# A nanobody for the strand face of a bacterial iron chaperone

The target is an iron chaperone from bacteria, and the binder is a nanobody, a single antibody domain that reaches its target mostly through three loops, CDR1 to CDR3. Both chains are numbered sequentially from their first residue.

Target sequence: MTFDDYLQRIADEKPRERMRNLLLHVQRTFPELKPVIKWNQPMFTDHGTFIIGFSIAKKHIALAPEYVALEAFRDDFLARGYKLTKMLVQIPHTNNVDEALIDRVIAFNINYKKDRDGFWLPSR

Starting nanobody sequence: QVQLVESGGGLVQAGGSLRLSCTASGRLSSNYDVAWFRQAPGKERDRVSAIDLSDGDTWYHDSVKGRFTISRDNAKNTVYLQMNSLKPEDTAVYYCAAGTGILFGDEEYYDYWGQGTQVTVSS

Folding the sequences together gives this model.
Amino acid sequence: MTFDDYLQRIADEKPRERMRNLLLHVQRTFPELKPVIKWNQPMFTDHGTFIIGFSIAKKHIALAPEYVALEAFRDDFLARGYKLTKMLVQIPHTNNVDEALIDRVIAFNINYKKDRDGFWLPSR
Amino acid sequence: QVQLVESGGGLVQAGGSLRLSCTASGRLSSNYDVAWFRQAPGKERDRVSAIDLSDGDTWYHDSVKGRFTISRDNAKNTVYLQMNSLKPEDTAVYYCAAGTGILFGDEEYYDYWGQGTQVTVSS
């Protein structure tokens, strides 16, 4: 399954194009990351480790940055009006997707996980 | 409409084993994952394992890794959780859930839930 196949399954055009633009942005900004579909969600990996994943829901795009990055950028996410769960950042479809912040999160995870072998961080 | 039914819970001595089953009464999307959650008294419900129905990839919480094994039988529309080397801290109600696979176990992305089955591990 490709990102295009994933995107075709999003019924509403506006959320689909927001997700498409976000995925393209990440691919262009971090060309070293490998794009994959796992767990029916678009993800980016580096040397076999998970860096960031995305999903879409009725009212938001969700970022999955794992717990270390979620805690490190908590105040930055809250300042943008994003909703935080235990493990996810939810960007309402009515809010701007702050690509510069997302770039910082990705760069953080690339560096944090550069010497790790496991796909996921250890469970918290 | 899909219903999930868990079975296989019970009382077991520490060090023992149990196998939980989760059978779906209808067709689940191949894009779903099936997860086992557990909730001990006074605690939040947490995901302990999951299997991606599209490719069979699995995930385990570190507290159960090496002791629990999730598997599926597509012909029986059933997902299993083999629980070995059980400890008293594994005591909980175990729930089967199915949904659009979302990272790190957020319950709001799981569309279907079973009613739960009690697992009690005595010392």
């Amino acid at each position: 399954m490709t990102f295009d196949d994933y995107l075709q399954r999003i019924a509403d055009e506006k959320p689909r194009e927001r997700m498409r633009n976000l995925l393209l942005h990440v691919q262009r900004t971090f060309p070293e990351l490998k794009p994959v579909i796992k767990w029916n969600q678009p993800m980016f990996t580096d040397h076999g480790t998970f860096i960031i994943g995305f999903s879409i829901a009725k009212k938001h795009i969700a970022l999955a940055p794992e717990y270390v990055a979620l805690e490190a950028f908590r105040d930055d996410f809250l300042a943008r009006g994003y909703k935080l769960t235990k493990m996810l950042v939810q960007i309402p479809h009515t809010n701007n997707v702050d690509e510069a912040l997302i770039d910082r999160v990705i760069a953080f995870n690339i560096n944090y996980k550069k010497d790790r072998d496991g796909f996921w961080l250890p469970s918290r | 409409q899909v219903q999930l039914v868990e079975s296989g819970g019970g009382l077991v001595q520490a060090g023992g084993s149990l196998r939980l089953s989760c059978t779906a009464s209808g067709r689940l999307s191949s894009n779903y994952d099936v997860a086992w959650f557990r909730q001990a008294p006074g605690k939040e419900r947490d995901r302990v394992s999951a299997i991606d129905l599209s490719d069979g990839d699995t995930w385990y919480h570190d507290s159960v890794k090496g002791r629990f094994t999730i598997s599926r039988d597509n012909a029986k529309n059933t997902v299993y959780l083999q629980m070995n080397s059980l400890k008293p801290e594994d005591t909980a109600v175990y729930y089967c859930a199915a949904g659009t696979g979302i990272l790190f176990g957020d319950e709001e992305y799981y569309d279907y839930w079973g009613q739960g089955t009690q697992v009690t591990v005595s010392s």

The site poses a mixed chemical problem. Its centre, on the target's strands and nearby loops, is largely nonpolar: Trp39, Met43, Phe50, Phe54, Ala64, Leu88 and Trp120. Around it lie positive charges (Arg9, Lys38, Lys86) and polar groups (Gln41, His60, Gln90). A binder has to cover the greasy middle while satisfying the charged and polar rim. The starting nanobody sets CDR3 over the middle, with Ile102, Leu103 and Phe104, and places acidic residues near the lysines.

Everything below is computed, structures and outcomes alike: each result is a predicted shift in binding, and nobody has measured it. Each mutant is compared with the current lead, which at first is the starting nanobody.

## 1. Ile51 to Trp

The entry for Ile51 to Trp, in CDR2, lists its predicted effect on binding as unfavorable, so the starting nanobody stays the lead. Ile51 only grazes the target's Trp39. Trp51 has no lasting contact at all, and the neighbouring Asp52 loses its side-chain hydrogen bond to the backbone of Trp39. The likely reason is size: the large ring seems to find no room here and may disturb its neighbour.

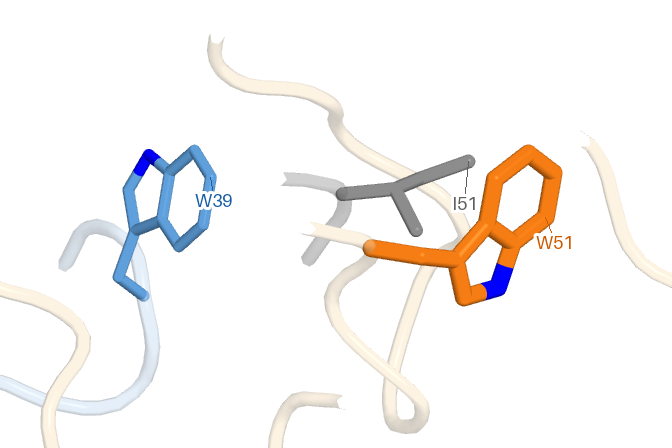
Close-up of Ile51 to Trp beside the target's Trp39, with the old side chain in gray, the new one in orange and the target in blue. These views use one predicted model apiece and draw its polar contacts as dashes; the text follows the consensus of the predictions, so the two can differ.

## 2. Ile51 to Val, Ile102 to Phe, Leu103 to Pro

According to the structural model, this trio, one substitution in CDR2 and two in CDR3, increases predicted binding to the target, and the mutant becomes the current lead. Val51 touches Trp39 as lightly as Ile51 did. Ile102 rests on Leu88, whereas Phe102 lies against Trp39 and Trp120 and its backbone hydrogen-bonds to Gln41. Pro103 gives up Phe50 and Ala64 but keeps Met43 and Trp120 and adds Trp39. Asp106 loses its contacts with Thr85 and Leu88. A plausible reason for the gain is the aromatic ring of Phe102 meeting two tryptophans, though the three changes are not separated.

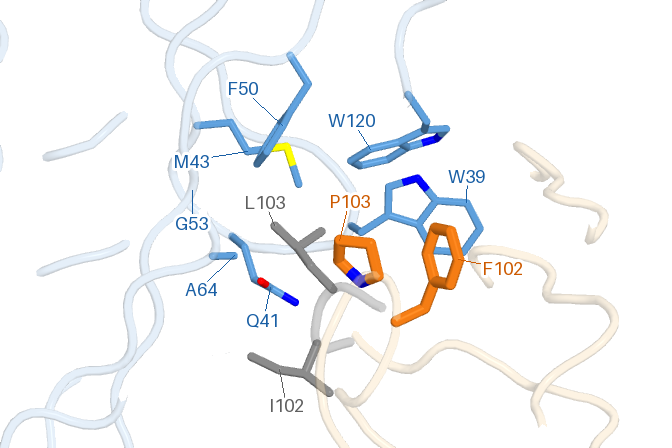
Close-up of Leu103 to Pro and Ile102 to Phe, with the target's Trp39, Gln41, Met43, Phe50, Gly53, Ala64 and Trp120.

## 3. Pro103 to Tyr, Phe104 to Thr, Tyr109 to Ser

With these three CDR3 substitutions in place, predicted binding is far weaker than for the current lead, which is kept. Tyr103 spreads over more of the target than Pro103 does, from Trp39 to Trp120, and hydrogen-bonds to the backbone of Phe54. Elsewhere contact shrinks: Phe104 covers Phe50, Ala64, Met87, Leu88 and Trp120, while Thr104 keeps only Leu88. Ser109 loses Tyr109's hydrogen bonds to His60 and Gln90. The loss of two aromatic side chains probably outweighs the gain at 103.

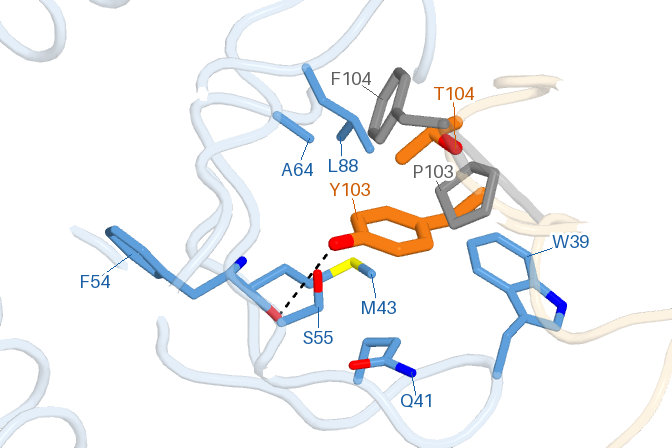
Close-up of Pro103 to Tyr and Phe104 to Thr, with the target's Trp39, Gln41, Met43, Phe54, Ser55, Ala64 and Leu88.

## 4. Val51 to Ile, Thr100 to Asp, Pro103 to Leu

Binding is evaluated computationally for this combination, which is predicted to hurt it badly; the lead does not change. Ile51 makes no steady contact. Asp100 grazes Trp39, Asn40 and Gln41, where Thr100 touches only Gln41. Leu103 actually reaches more of the target than Pro103, adding Gln41 and Phe50, while Phe102 loses its backbone hydrogen bond to Gln41. These contacts do not account for so large a drop. One possibility is that a negative charge at 100 sits poorly beside uncharged residues.

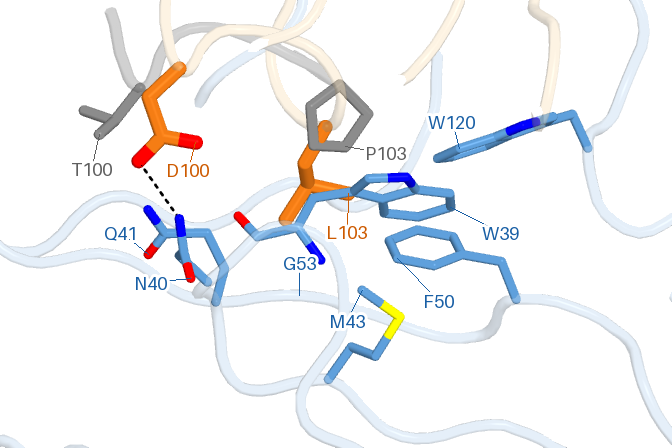
Close-up of Pro103 to Leu and Thr100 to Asp, with the target's Trp39, Asn40, Gln41, Met43, Phe50, Gly53 and Trp120.

## 5. Asn31 to Asp, Thr58 to Phe, Asp106 to Gln

Predicted binding by this mutant, altered in all three CDRs, trails that of the current lead by a wide margin, and the lead stands. In the lead, Asn31 hydrogen-bonds to Arg9 and lies on Asn40, Thr58 brushes Trp39, and Asp106 sits lightly against Thr85 and Lys86. The model gives no reliable placement for the mutant, so its new contacts cannot be read. Gln106 does lack the negative charge that Asp106 holds near Lys86, which may contribute.

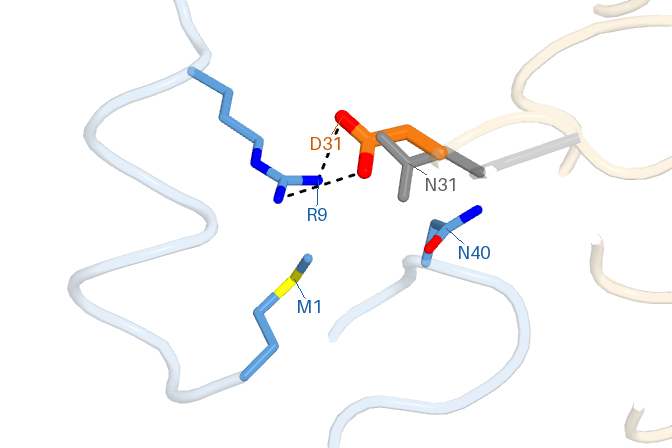
Close-up of Asn31 to Asp, with the target's Met1, Arg9 and Asn40.

## 6. Ala50 to Gly, Pro103 to Val, Asp106 to Tyr

Entry: Ala50 to Gly in CDR2 with Pro103 to Val and Asp106 to Tyr in CDR3, binder against the target, a large predicted regression from the current lead, which remains in place. Ala50 lies against Trp39, and Pro103 against Trp39, Met43 and Trp120. The mutant again has no trustworthy placement. Gly50 has no side chain to offer Trp39, and Tyr106 removes the acid near Lys86; either could matter, and the mutant cannot say which.

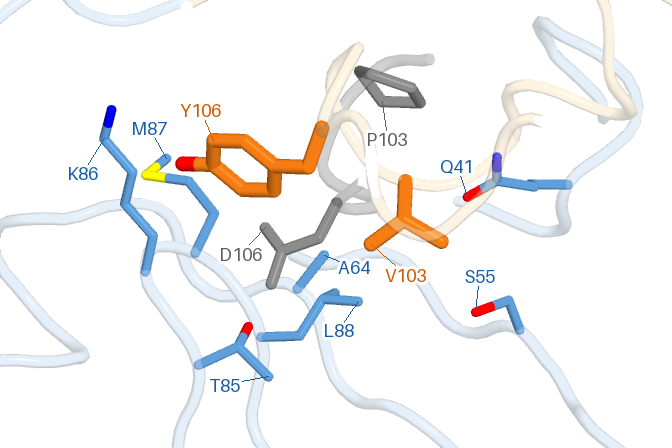
Close-up of Pro103 to Val and Asp106 to Tyr, with the mutant laid onto the earlier design's pose, near the target's Gln41, Ser55, Ala64, Thr85, Lys86, Met87 and Leu88.

## 7. Asn31 to Asp, Asp33 to Ala, Val51 to Ile

The entry for this combination, two substitutions in CDR1 and one in CDR2, lists its predicted effect on binding as favorable, and the mutant becomes the current lead. Asp31 replaces Asn31's hydrogen bond to Arg9 with a salt bridge and still covers Asn40. Ala33 stays against Trp39, as Asp33 was, and Ile51 still only grazes it. Trp59 gains Trp120, and Phe102 shifts from Trp39 towards Gln41 and Met43, while Glu44 loses its salt bridge with Lys86. Opposite charges at Asp31 and Arg9 offer a sensible reason, but the substitutions share the credit.

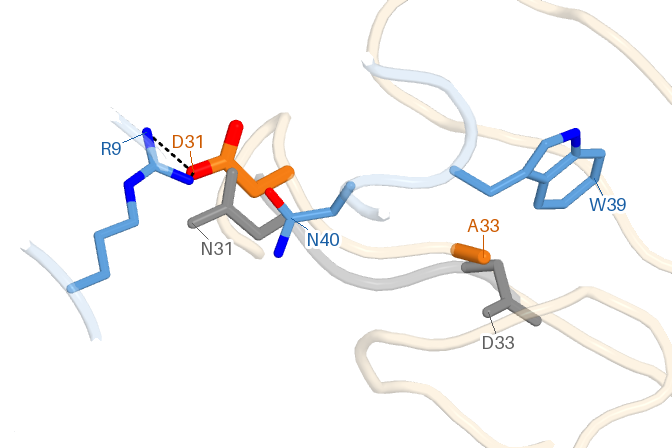
Close-up of Asn31 to Asp and Asp33 to Ala, with the target's Arg9, Trp39 and Asn40.

## 8. Thr100 to Ser, Gly101 to Tyr, Pro103 to Arg

According to the structural model, these three CDR3 substitutions strongly decrease predicted binding to the target, so they are not carried forward. Ser100 gains a backbone hydrogen bond to Asn40. Gly101 only brushes Trp39 and Gln41, while Tyr101 lies on Ser55. Arg103 keeps Pro103's contacts with Trp39 and Trp120. Meanwhile Phe102 loses Met43 and Gly53, and Trp59 loses Trp120. The bulk of Tyr101 may be pushing the adjacent Phe102 aside.

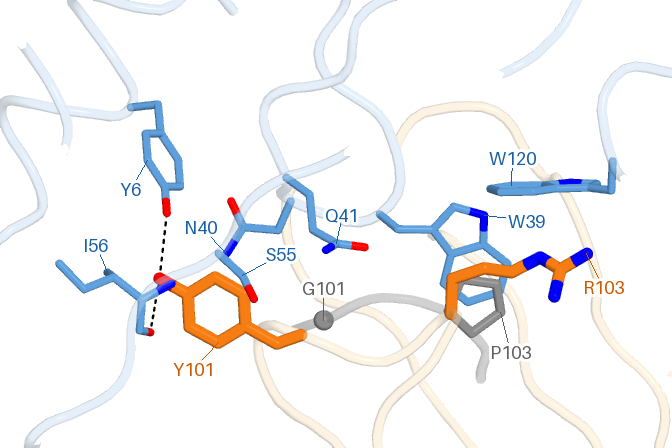
Close-up of Gly101 to Tyr and Pro103 to Arg, with the target's Tyr6, Trp39, Asn40, Gln41, Ser55, Ile56 and Trp120.

## 9. Ser30 to Asp, Ala33 to Asp, Pro103 to Leu

With these substitutions in place, two in CDR1 and one in CDR3, predicted binding is far weaker than for the current lead, which is retained. Ser30 has no steady contact to lose, but Ala33 and Pro103 both lie against Trp39, and Pro103 also meets Trp120. No dependable placement emerges for the mutant. Asp33 restores the starting residue, and a charged group facing the Trp39 ring is a reasonable suspect, though not an isolated one.

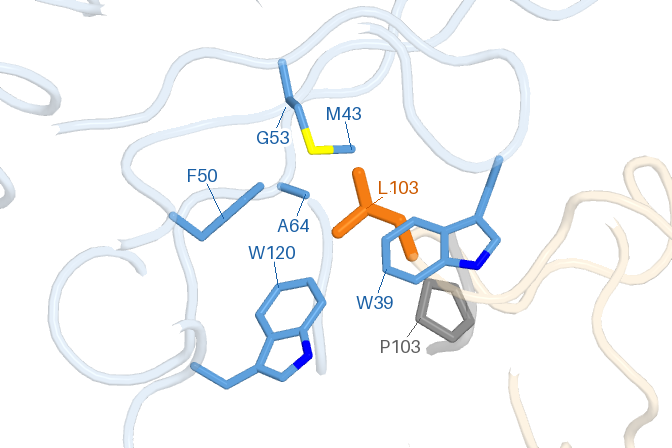
Close-up of Pro103 to Leu, with the target's Trp39, Met43, Phe50, Gly53, Ala64 and Trp120.

## 10. Gly101 to Arg, Phe104 to Tyr, Tyr109 to Pro

Binding is evaluated in the model for this CDR3 trio, which is predicted to hurt it; the lead is unchanged. Arg101 makes only light contacts, with Gln41, Ile56 and Ala57. Tyr104 keeps Phe104's neighbours, Ala64, Met87 and Trp120, and adds Phe50. Pro109, however, loses the hydrogen bond to His60 and most of the contact with Leu88, and Phe102 drops Gly53 and Phe54. Proline's lack of a polar side-chain group explains the lost bond at 109 and perhaps part of the result.

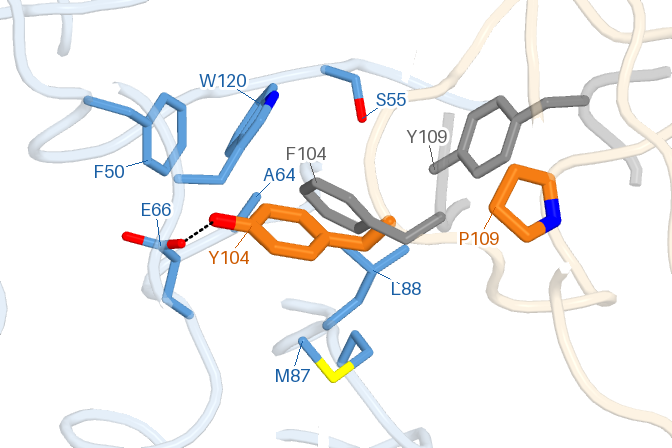
Close-up of Phe104 to Tyr and Tyr109 to Pro, with the target's Phe50, Ser55, Ala64, Glu66, Met87, Leu88 and Trp120.

## 11. Asp57 to Leu, Phe102 to Ile, Glu108 to Met

Predicted binding by this mutant, changed once in CDR2 and twice in CDR3, falls far short of the current lead's, and the lead holds. Asp57 forms a salt bridge with Lys38 and lies on Trp39. Phe102 covers a broad patch from Gln41 and Met43 to Ala64 and Leu88, and Glu108 brushes Ala57, His60 and Gln90. The mutant's placement is too uncertain to compare contacts. Leucine carries no charge, so it cannot form the salt bridge with Lys38, a likely part of the loss.

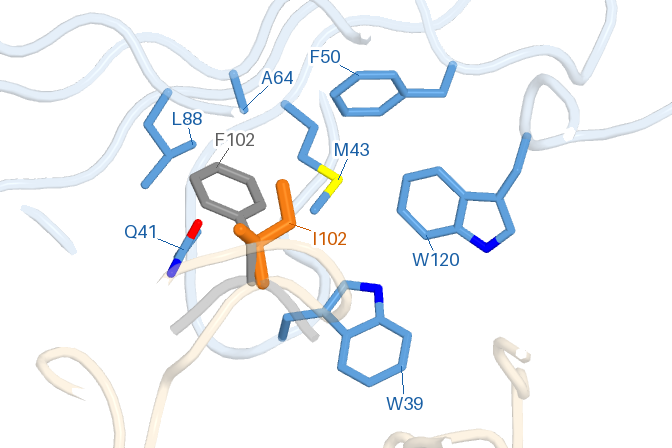
Close-up of Phe102 to Ile, with the target's Trp39, Gln41, Met43, Phe50, Ala64, Leu88 and Trp120.

## 12. Asp52 to Tyr, Gly101 to Ile, Tyr109 to Phe

Entry: Asp52 to Tyr in CDR2 with Gly101 to Ile and Tyr109 to Phe in CDR3, binder against the target, a large predicted regression from the current lead, which stays. Tyr52 still lies on Trp39 and adds Asn40, but the hydrogen bond from Asp52 to the Trp39 backbone is gone. Ile101 brushes a few more residues than Gly101. Phe109 keeps Leu88 and loses the hydrogen bond to His60, as expected without tyrosine's hydroxyl. Losing two polar contacts at once may explain much of the drop.

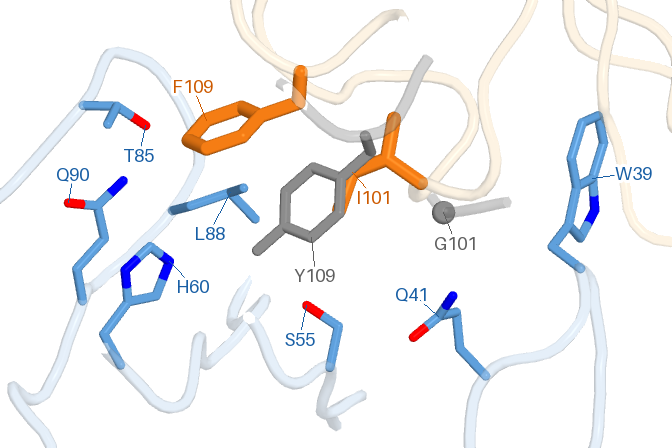
Close-up of Tyr109 to Phe and Gly101 to Ile, with the target's Trp39, Gln41, Ser55, His60, Thr85, Leu88 and Gln90.

## 13. Thr100 to Gln, Gly101 to Phe, Pro103 to Leu

The entry for this CDR3 combination lists its predicted effect on binding as unfavorable, and the lead remains. Gln100 touches the target as lightly as Thr100. Phe101 lies on Ser55 and Ile56, and Leu103 swaps Trp39 for Gln41, Met43 and Phe50 while keeping Trp120. Phe102, in turn, moves onto Trp39 and leaves Gln41, Met43 and Gly53. A bulky ring at 101 may again be displacing Phe102, although Leu103 could share the blame.

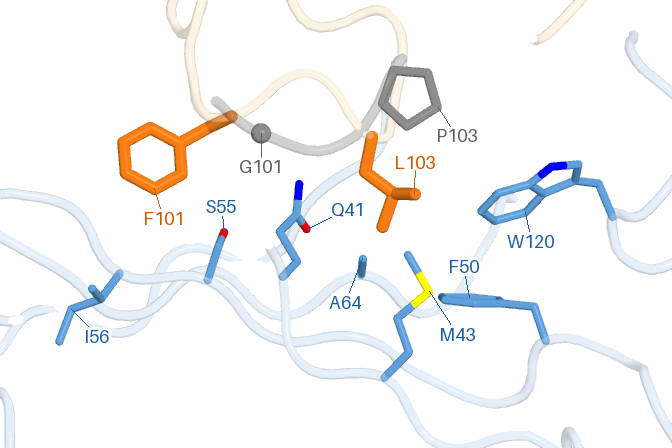
Close-up of Pro103 to Leu and Gly101 to Phe, with the target's Gln41, Met43, Phe50, Ser55, Ile56, Ala64 and Trp120.

## 14. Phe102 to Asn

According to the structural model, Phe102 to Asn in CDR3 greatly decreases predicted binding to the target, and the lead keeps Phe102. The phenylalanine lies across Gln41, Met43, Gly53, Phe54, Ser55, Ala64 and Leu88; Asn102 only skims Gln41, Ser55, Ala64 and Leu88. As the sole substitution, it carries the whole effect. A small polar side chain probably cannot replace a large aromatic one on this mostly nonpolar patch.

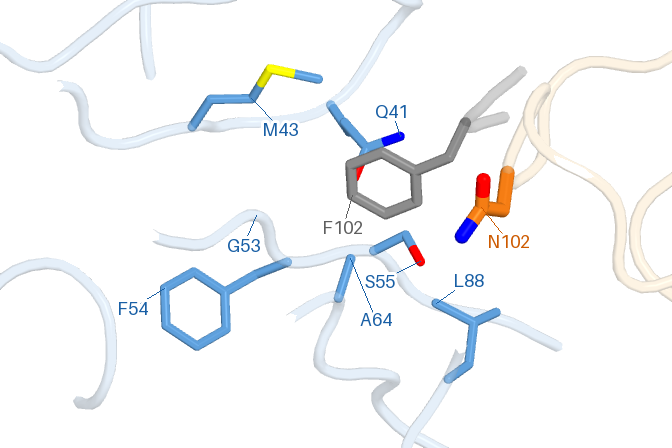
Close-up of Phe102 to Asn, with the target's Gln41, Met43, Gly53, Phe54, Ser55, Ala64 and Leu88.

## 15. Gly101 to Val

With Gly101 to Val in place in CDR3, predicted binding is stronger than for the current lead, and the mutant takes over as lead. Val101 brushes Trp39 and Gln41 just as Gly101 does. The differences lie elsewhere: Tyr109 now covers His60 and hydrogen-bonds to Gln90, and the salt bridge to Lys86 passes from Asp46 to Glu44. The substitution acts alone, so the gain is its own, but its direct contacts do not explain it. Valine may simply stiffen the loop, since glycine is the more flexible residue.

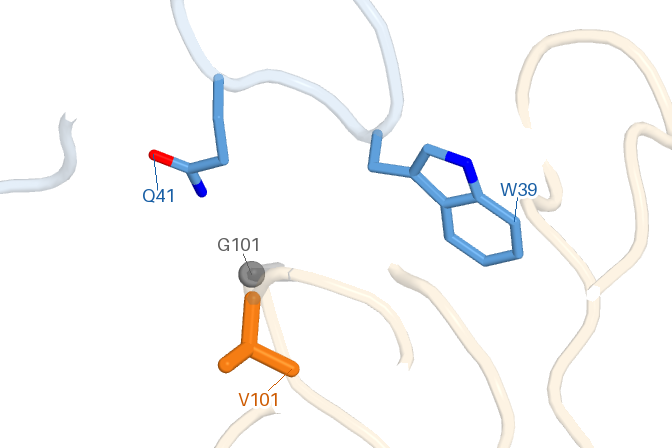
Close-up of Gly101 to Val, with the target's Trp39 and Gln41.

## The final design

This last mutant is the best design overall, with predicted binding far stronger than the starting nanobody's. It differs from the start by Asn31 to Asp, Asp33 to Ala, Gly101 to Val, Ile102 to Phe and Leu103 to Pro; position 51 is back to its original isoleucine.

Final nanobody sequence: QVQLVESGGGLVQAGGSLRLSCTASGRLSSDYAVAWFRQAPGKERDRVSAIDLSDGDTWYHDSVKGRFTISRDNAKNTVYLQMNSLKPEDTAVYYCAAGTVFPFGDEEYYDYWGQGTQVTVSS

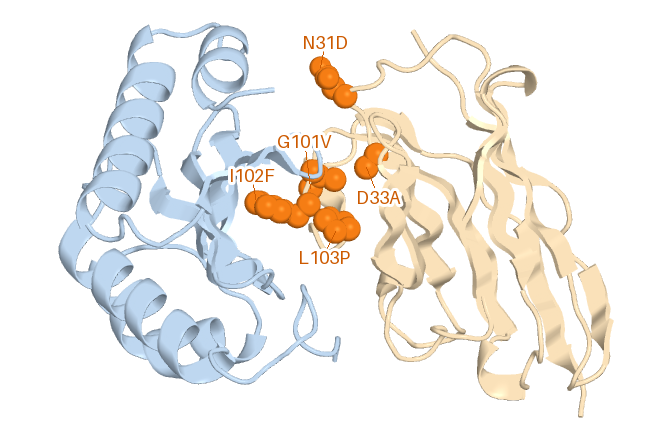
The whole final complex, with the target in pale blue, the binder in pale orange and the side chains that differ from the start as orange spheres.

## What this target wants from a binder

The predictions favor a large aromatic side chain at the centre of CDR3. Phe102 is the clearest case, because asparagine there, tested alone, costs a great deal. Phe104 and Tyr109 look valuable too: Tyr109 pairs a ring over Leu88 with hydrogen bonds to His60 and Gln90. Their replacements always come in combinations, so their individual worth stays uncertain.

Position 101 favors valine over glycine. Tyrosine, arginine, isoleucine and phenylalanine there all appear in losing mutants, so bulk is best treated with caution. Proline at 103 outlasts tyrosine, leucine, valine and arginine, but never in a test of 103 alone, and wider contact at that position does not bring a better prediction.

Around the rim, the predictions favor acids facing the target's positive charges: Asp31 towards Arg9, Asp57 towards Lys38, and Glu44 or Asp46 towards Lys86. Asp106 is worth keeping near Thr85 and Lys86, and Asp52 for its hydrogen bond to the Trp39 backbone. An acid is not welcome everywhere, though. Next to Trp39, small Ala33 and Ala50 appear to suit the surface, while Asp33 and Asp100 occur in mutants that fare much worse. At position 51, isoleucine or valine serves, and tryptophan is best avoided.